# Shaping a nanobody against a bacterial MSMEG_0570 family protein

The starting design was a 119-residue nanobody set against a largely helical surface of a bacterial MSMEG_0570 family protein. All structures here were computed, and changes in binding reflect how a prediction model rated each interface, with nothing measured.

Target sequence: MPEMCFQIRWPDGQEENCYSPSLVIGDFLTPGQQYPVRDFVARCEQALTEASSRVQQKYGYFCSSAMDQLGRIQERAGHFETDPDGSVAVEAFKPGRR

Starting nanobody: QVQLVESGGGLVQPGGSLRLSCAASGSVFYISSSGWYRQAPGEQRESVASMPSILNTEYADSVKGRFTISRDNAKNTVALQMNSLKPEDTAVYYCHARILSRRGLNDYWGQGTQVTVSS

This is the structural model for those sequences.
């Protein structure tokens, strides 16, 4: 199962390289698009829990890296909870873990 | 293996408060979307409060401003704080959650807990 990274920019300009064990992120996010923080987090929650479920179906183990990534996204997003105009930009998808 | 168990129901006077808790047991990795539903005798089950995602909450108009849903993924719990209770809030309350476990991502329901607001 191909893994990938998605590169993002938070509303304060800080960039982050995010990991997914599955290409399913592409069903929820599009490179070049921006999403309100709440919408971005909802999309990541759906995508990364689905990615972890696919790893379990195919390989029989729990992917802690996917859920750790989701936790970091959720924690970081909390810093922008009161910024209604804040958006997260999805800059690129990149094959592999890095 | 995954079970949802509600607690915190009971008898309370109008204007009182209750806190319902829903604990997920078994091999729980993550609680995704979650919600509370209620059903009074002879009525349809209705959504009371939900968290379709961690940053989003939705409430029925009849409880808005009085009830608060929360989710604690570290403790595998979903809670409903119910304030300013009214006789019309009397119902069996059911917890729902979409849970990632060893069996993948599935939906689960609790067996329900009775809330009675006495007149």

Numbering runs sequentially along each chain rather than following an antibody scheme.

All three of the nanobody's binding loops reached the target. In CDR1, Phe29 rested on the target's Phe62, while Tyr30 lay against Glu45, Thr49, Met67 and Leu70 and hydrogen-bonded to Glu45 and Gln74. CDR2 covered the target's Arg38, Val41 and Ala42, and CDR3 met its Ser53, Gln56 and Met67. Framework Arg71 formed a salt bridge with target Glu45.

Each variant was built from, and compared with, the best design up to that point, called the parent sequence.

## The three loops on the helical face

The first variant, Pro52Ala/Ile54Ala/Leu100Thr, was predicted to diminish binding. In CDR2, Pro52 had grazed target Glu45, and Ile54 had bonded to it through the backbone while leaning on Gln74. Leu100 in CDR3 had rested against target Ser53 and Met67. The variant could not be placed reliably. Lost nonpolar bulk may have mattered, but no single edit could be blamed.

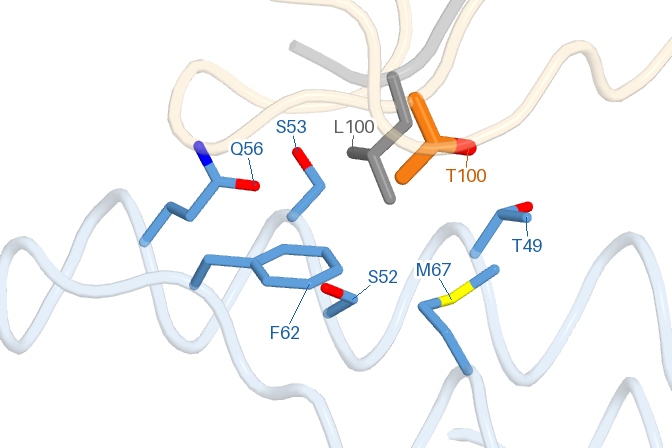
Leu100Thr, laid onto the earlier pose near target Ser53 and Met67, with the old side chain gray, the new one orange and target residues blue. Dashes in these pictures mark polar contacts in a single prediction; the discussion ignores those that don't recur across predictions.

Phe29Tyr, in CDR1, was predicted to boost binding and was kept. Both rings lay against Phe62 in a target loop. The added hydroxyl found no evident partner, so the contacts did not explain the gain.

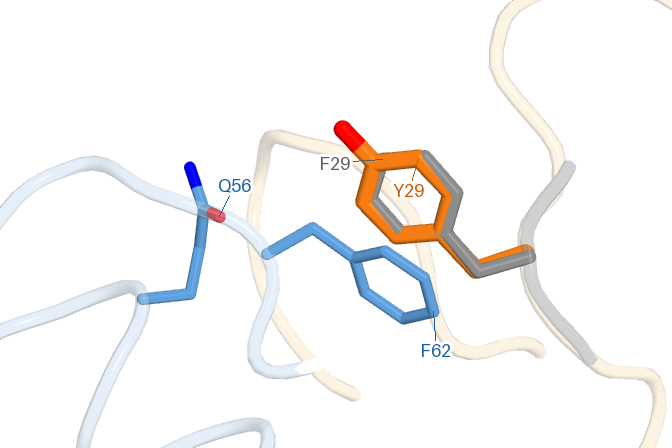
Phe29Tyr beside target Gln56 and Phe62.

With Ser32Leu, also in CDR1, predicted binding was stronger, and the edit joined the parent sequence. Serine had only brushed target Glu45 and Thr49, whereas leucine settled against Glu45 and Gln46. Binder Ile54 also came to lean on Glu45. Glutamate and glutamine have nonpolar stems beneath their polar tips, and leucine probably helped by covering them.

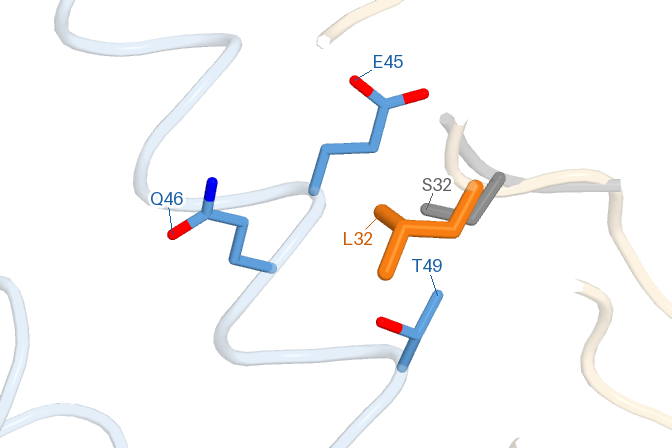
Ser32Leu with target Glu45, Gln46 and Thr49.

Leu105Tyr, in CDR3, was expected to be a much weaker binder. Leucine had made a backbone hydrogen bond to target Ser53. Tyrosine lay against Thr49 and Ser53 and bonded to Thr49 and the backbone of Glu50, but the original bond disappeared. The new contacts evidently did not compensate, perhaps because the ring displaced the loop.

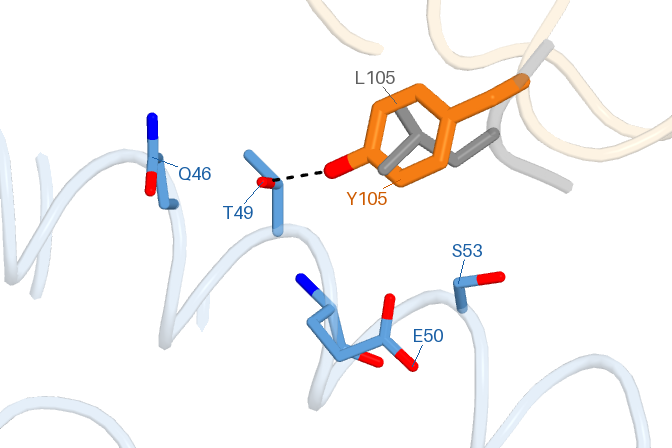
Leu105Tyr with target Thr49, Glu50 and Ser53.

## CDR2 and the surface around Arg38 and Glu45

Leu55Tyr/Asn56Tyr/Arg102Ser was predicted to boost binding, and all three edits were carried forward. Tyr55 kept leucine's contact with target Arg38 and Val41, though not its backbone bond to Arg38. Where Asn56 had skimmed target Arg38 and Ala42, Tyr56 lay against both and hydrogen-bonded to the backbone of Asp39. In CDR3, Ser102 retained arginine's backbone bond to target Gln56. Aromatic rings suit an arginine's flat, charged end, which offered a plausible explanation, although the edits were not tested separately.

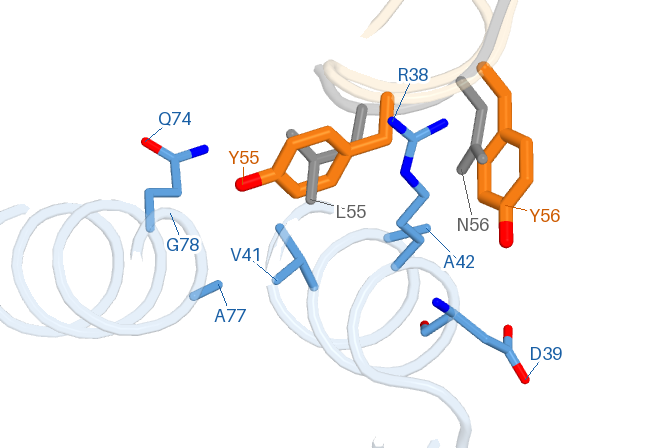
Leu55Tyr and Asn56Tyr with target Arg38, Asp39, Val41 and Ala42.

Predicted binding was weaker with Tyr55Lys. Lysine still reached target Arg38 and Val41, but it replaced a broad ring with a flexible chain and brought a positive charge near the arginine. Either change could have been costly.

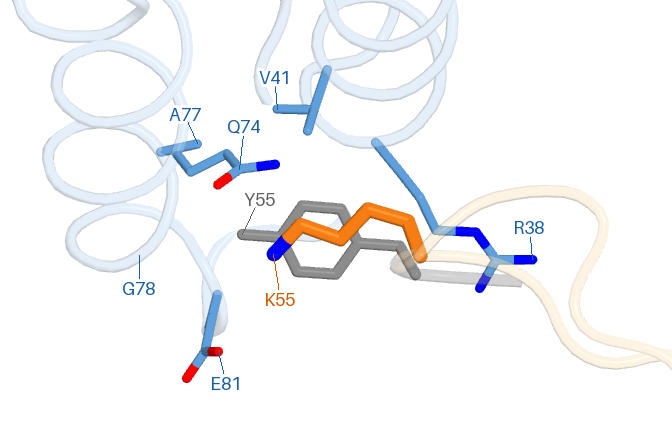
Tyr55Lys near target Arg38, Val41 and Glu81.

Ile54Lys left predicted binding essentially unchanged, so isoleucine stayed. The backbone bond to target Glu45 survived, while isoleucine's close fit against that residue was lost. Lysine formed no salt bridge despite the nearby acid. A nonpolar side chain seemed dispensable here.

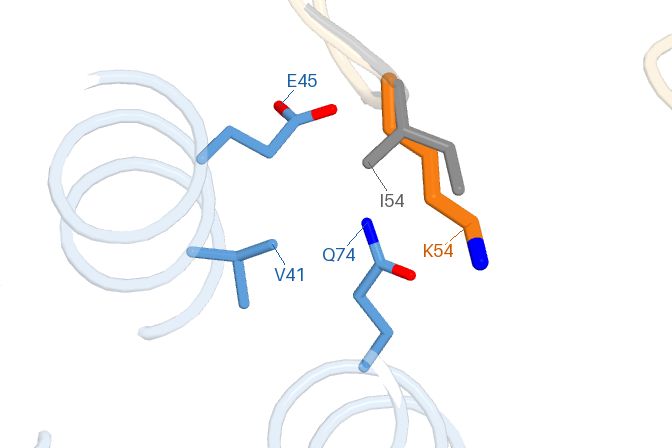
Ile54Lys with target Val41, Glu45 and Gln74.

Ile54Thr was expected to be a stronger binder and became the parent sequence. Threonine kept the backbone bond to target Glu45 and added another through its hydroxyl. Elsewhere, binder Tyr55 gained contact and a hydrogen bond with target Glu81, while binder Tyr30 lost its bond to Glu45. A short donor next to the backbone probably suited the carboxylate better than a long lysine, though the shifts elsewhere may have contributed.

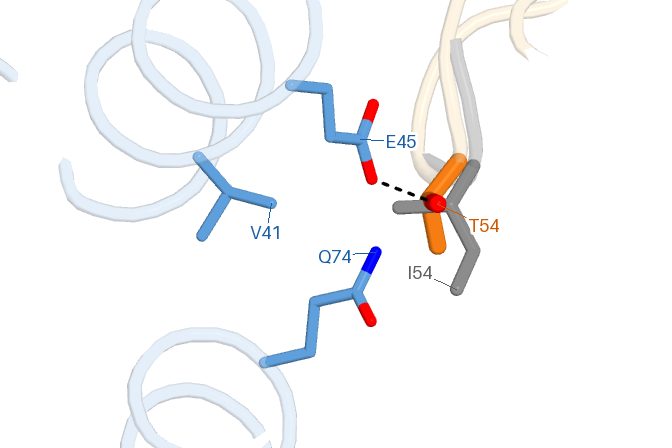
Ile54Thr with target Val41, Glu45 and Gln74.

## CDR1, CDR3 and the surface around Thr49

Leu32Arg was predicted to diminish binding. Arginine touched target Gln46 and Thr49 and hydrogen-bonded to Thr49, but gave up leucine's contact with Glu45, which binder Tyr30 engaged again. With no salt bridge formed, the charge apparently offered less than leucine's compact nonpolar surface.

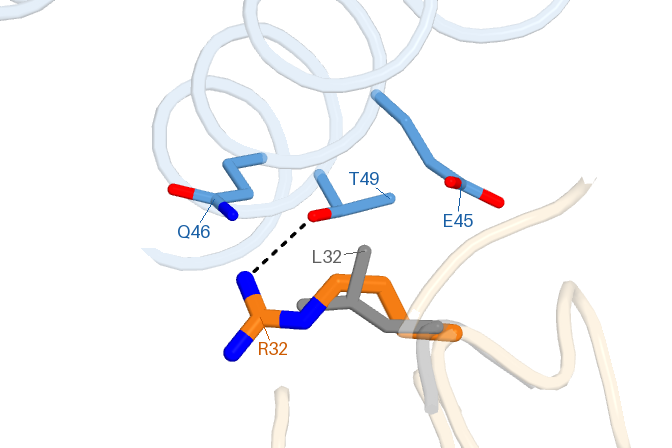
Leu32Arg with target Glu45, Gln46 and Thr49.

For Leu105Thr, predicted binding was far weaker. In this parent sequence, leucine lay against target Thr49 and made its backbone bond to Ser53, whereas threonine scarcely reached either. Binder Tyr55 also lost its bond to target Glu81, and new contacts from binder Tyr30 and Leu100 did not make up the deficit. Both larger and smaller replacements had now lost the Ser53 bond, suggesting that leucine's shape helped seat CDR3.

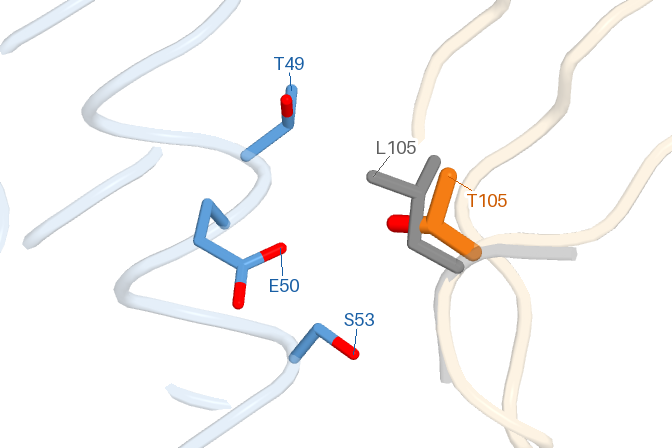
Leu105Thr with target Thr49, Glu50 and Ser53.

Tyr55Glu/Gly104Ser/Leu105Asn was expected to be a far weaker binder. The edits removed the ring spanning target Arg38, Val41 and Glu81 and altered the CDR3 residues whose backbones bonded to Gln56 and Ser53. No dependable placement emerged. The result agreed with the earlier sensitivity of binder positions 55 and 105 without separating their effects.

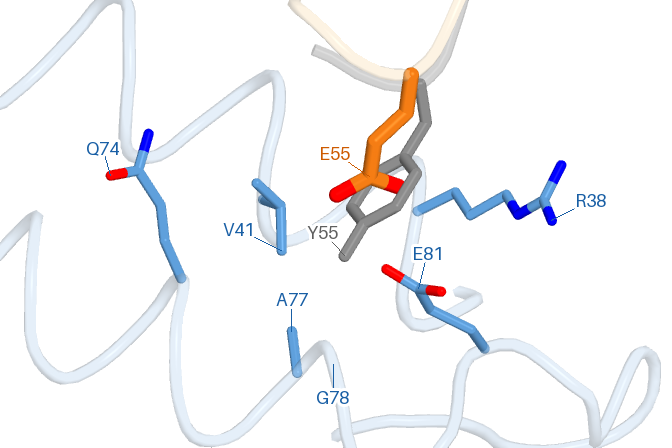
Tyr55Glu, laid onto the earlier pose near target Arg38, Val41 and Glu81.

Tyr29Pro/Ser53Tyr/Ser102Thr was predicted to diminish binding sharply. Pro29 still touched target Phe62. In CDR2, Tyr53 kept serine's contact with target Ala42 and added contact and a hydrogen bond with Gln46. Thr102 made a backbone bond to target Gln56, which Ser102 had only grazed in the parent sequence. However, binder Leu32 lost Gln46, and Tyr55 and Ser101 lost their bonds to target Glu81 and Gln56. The new ring may have crowded Leu32, or proline may have reshaped CDR1.

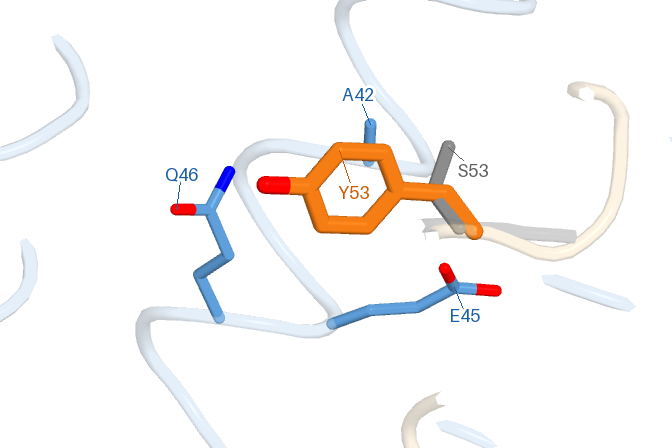
Ser53Tyr with target Ala42, Glu45 and Gln46.

Gly104Asn made little difference to predicted binding and was not kept. Glycine's backbone bond to target Gln56 gave way to glancing contacts, and binder Leu105 lost its bond to Ser53, while binder Arg103 gained a backbone bond to target Gln57. CDR3 seemed able to exchange some bonds, so losing the Ser53 bond probably did not by itself explain the results at position 105.

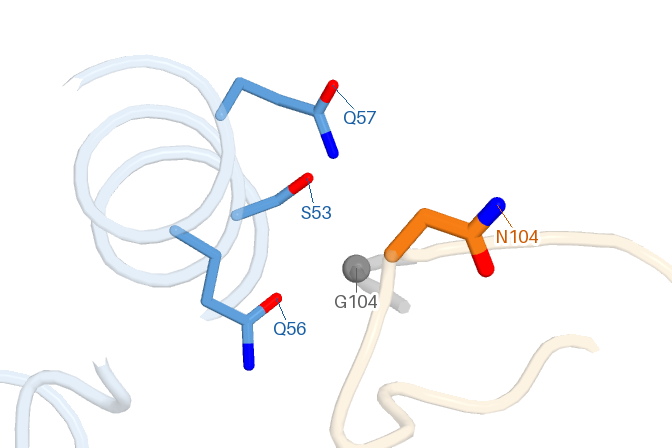
Gly104Asn with target Ser53, Gln56 and Gln57.

With Leu100Ile, predicted binding was weaker. Isoleucine kept target Met67 and reached Thr49 and Phe62, but left Ser53, and binder Leu105 lost its backbone bond there. Since the two side chains are isomers, the cost probably came from shape, with branching nearer the backbone changing how the loop sat.

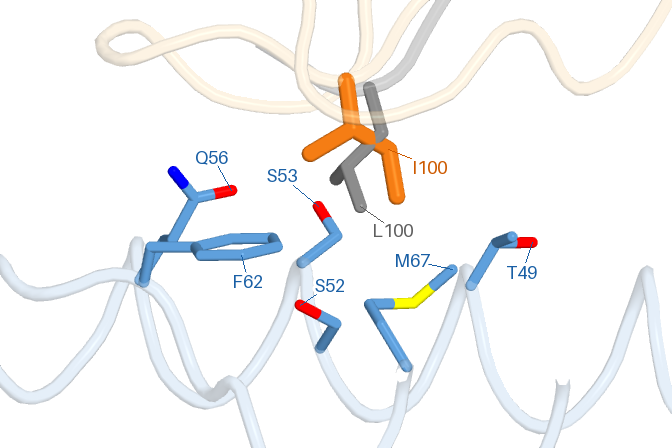
Leu100Ile with target Thr49, Ser53, Phe62 and Met67.

## The aromatic residues and their surroundings

Tyr29Lys was expected to bind about as well as the parent sequence, which kept tyrosine. Lysine also lay against target Phe62, presumably using its hydrocarbon stem. A ring therefore appeared unnecessary here.

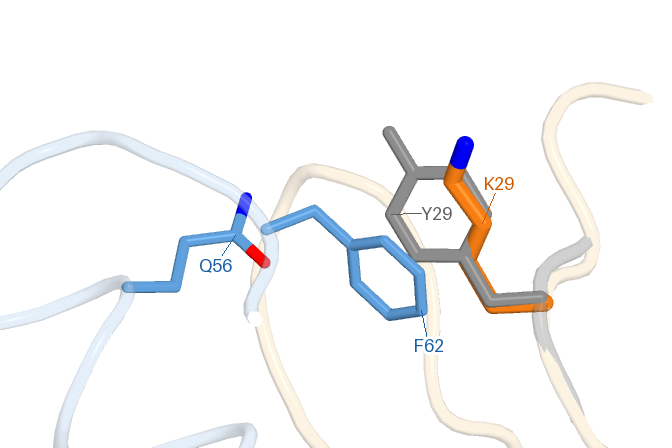
Tyr29Lys beside target Gln56 and Phe62.

Predicted binding was much weaker for Tyr30Asn/Tyr55Leu/Leu100Arg, and no credible pose was found. Tyr30 and Leu100 had together covered target Met67, and both became polar, while Leu55 lacked the hydroxyl that had reached target Glu81. Each change was a plausible contributor.

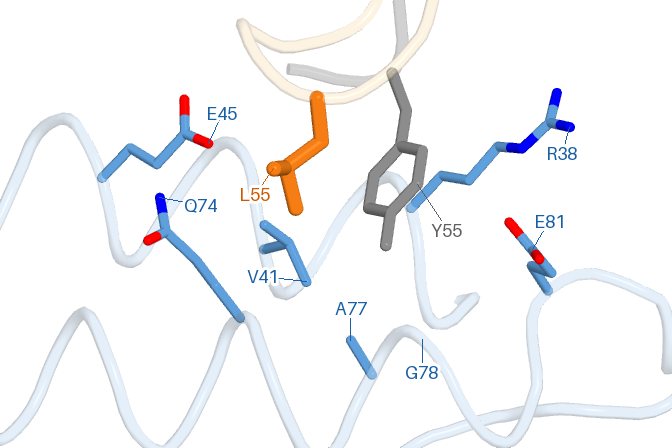
Tyr55Leu with target Arg38, Val41 and Glu81.

Leu32Gly/Tyr55Trp/Ser101Val was predicted to diminish binding greatly. Gly32 retained only a trace of leucine's contact with target Glu45 and none with Gln46. Trp55 left target Arg38 and Val41 and merely brushed Gln74 and Glu81. In CDR3, Val101 lost serine's backbone bond to target Gln56 and found no stable partner. Contacts thinned in every loop, so the loss could not be assigned to one edit.

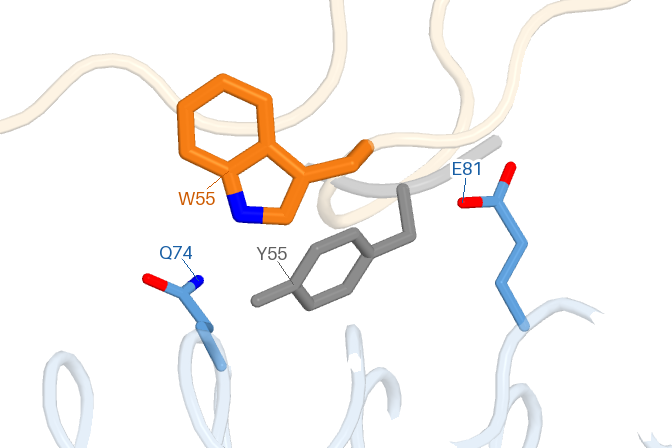
Tyr55Trp near target Gln74 and Glu81, with the old binder laid onto the new pose.

Tyr30Leu was expected to be a much weaker binder. Tyrosine had spanned target Thr49, Met67 and Leu70 and hydrogen-bonded to Gln74, while leucine reached only Thr49. Binder Leu32 also slipped from target Gln46 toward Thr49. Hydrophobicity alone seemed insufficient without the ring's reach and its polar tip.

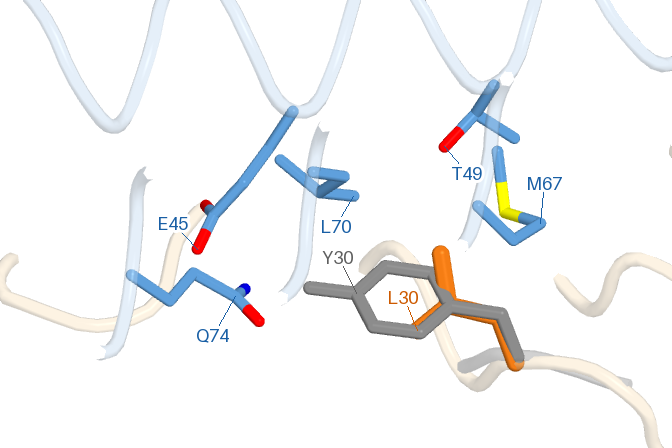
Tyr30Leu with target Thr49, Met67, Leu70 and Gln74.

## What the target favored

The best design overall was the one that arose with Ile54Thr, carrying Phe29Tyr/Ser32Leu/Ile54Thr/Leu55Tyr/Asn56Tyr/Arg102Ser. Its interface was modelled with confidence, and its predicted binding was far stronger than that of the starting design.

Final nanobody: QVQLVESGGGLVQPGGSLRLSCAASGSVYYILSSGWYRQAPGEQRESVASMPSTYYTEYADSVKGRFTISRDNAKNTVALQMNSLKPEDTAVYYCHARILSSRGLNDYWGQGTQVTVSS

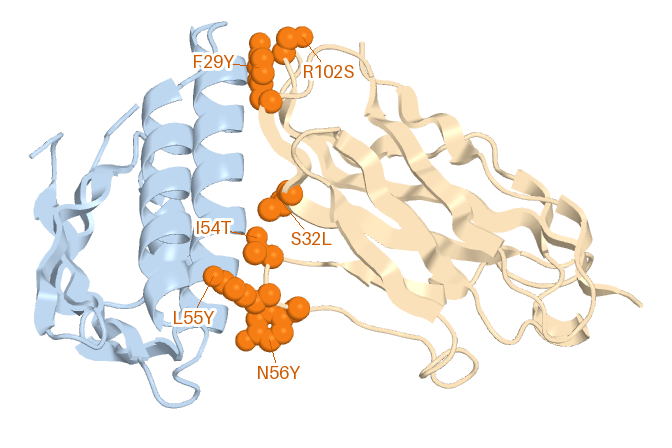
The final complex, with the target pale blue, the binder pale orange and the side chains that differ from the start as orange spheres.

The predictions favored a tyrosine at binder position 30, covering the target's nonpolar Met67 and Leu70 and bonding to Gln74. They favored leucine at 100 and 105, against target Met67, Ser53 and Thr49, alongside CDR3 backbone bonds to Gln56. Around target Glu45, they preferred leucine at 32 and a short hydrogen-bond donor, threonine, at 54. Around target Arg38, they favored tyrosine at 55, reaching Val41 and Glu81, and at 56, although the latter was never tested alone. Binder positions 29 and 104 were more forgiving.

The changes to avoid, by these predictions, were shortening Tyr30, reshaping Leu100 or Leu105, and placing a positive charge at 32 or 55. Extra contacts did not reliably help when they came at the expense of an existing fit.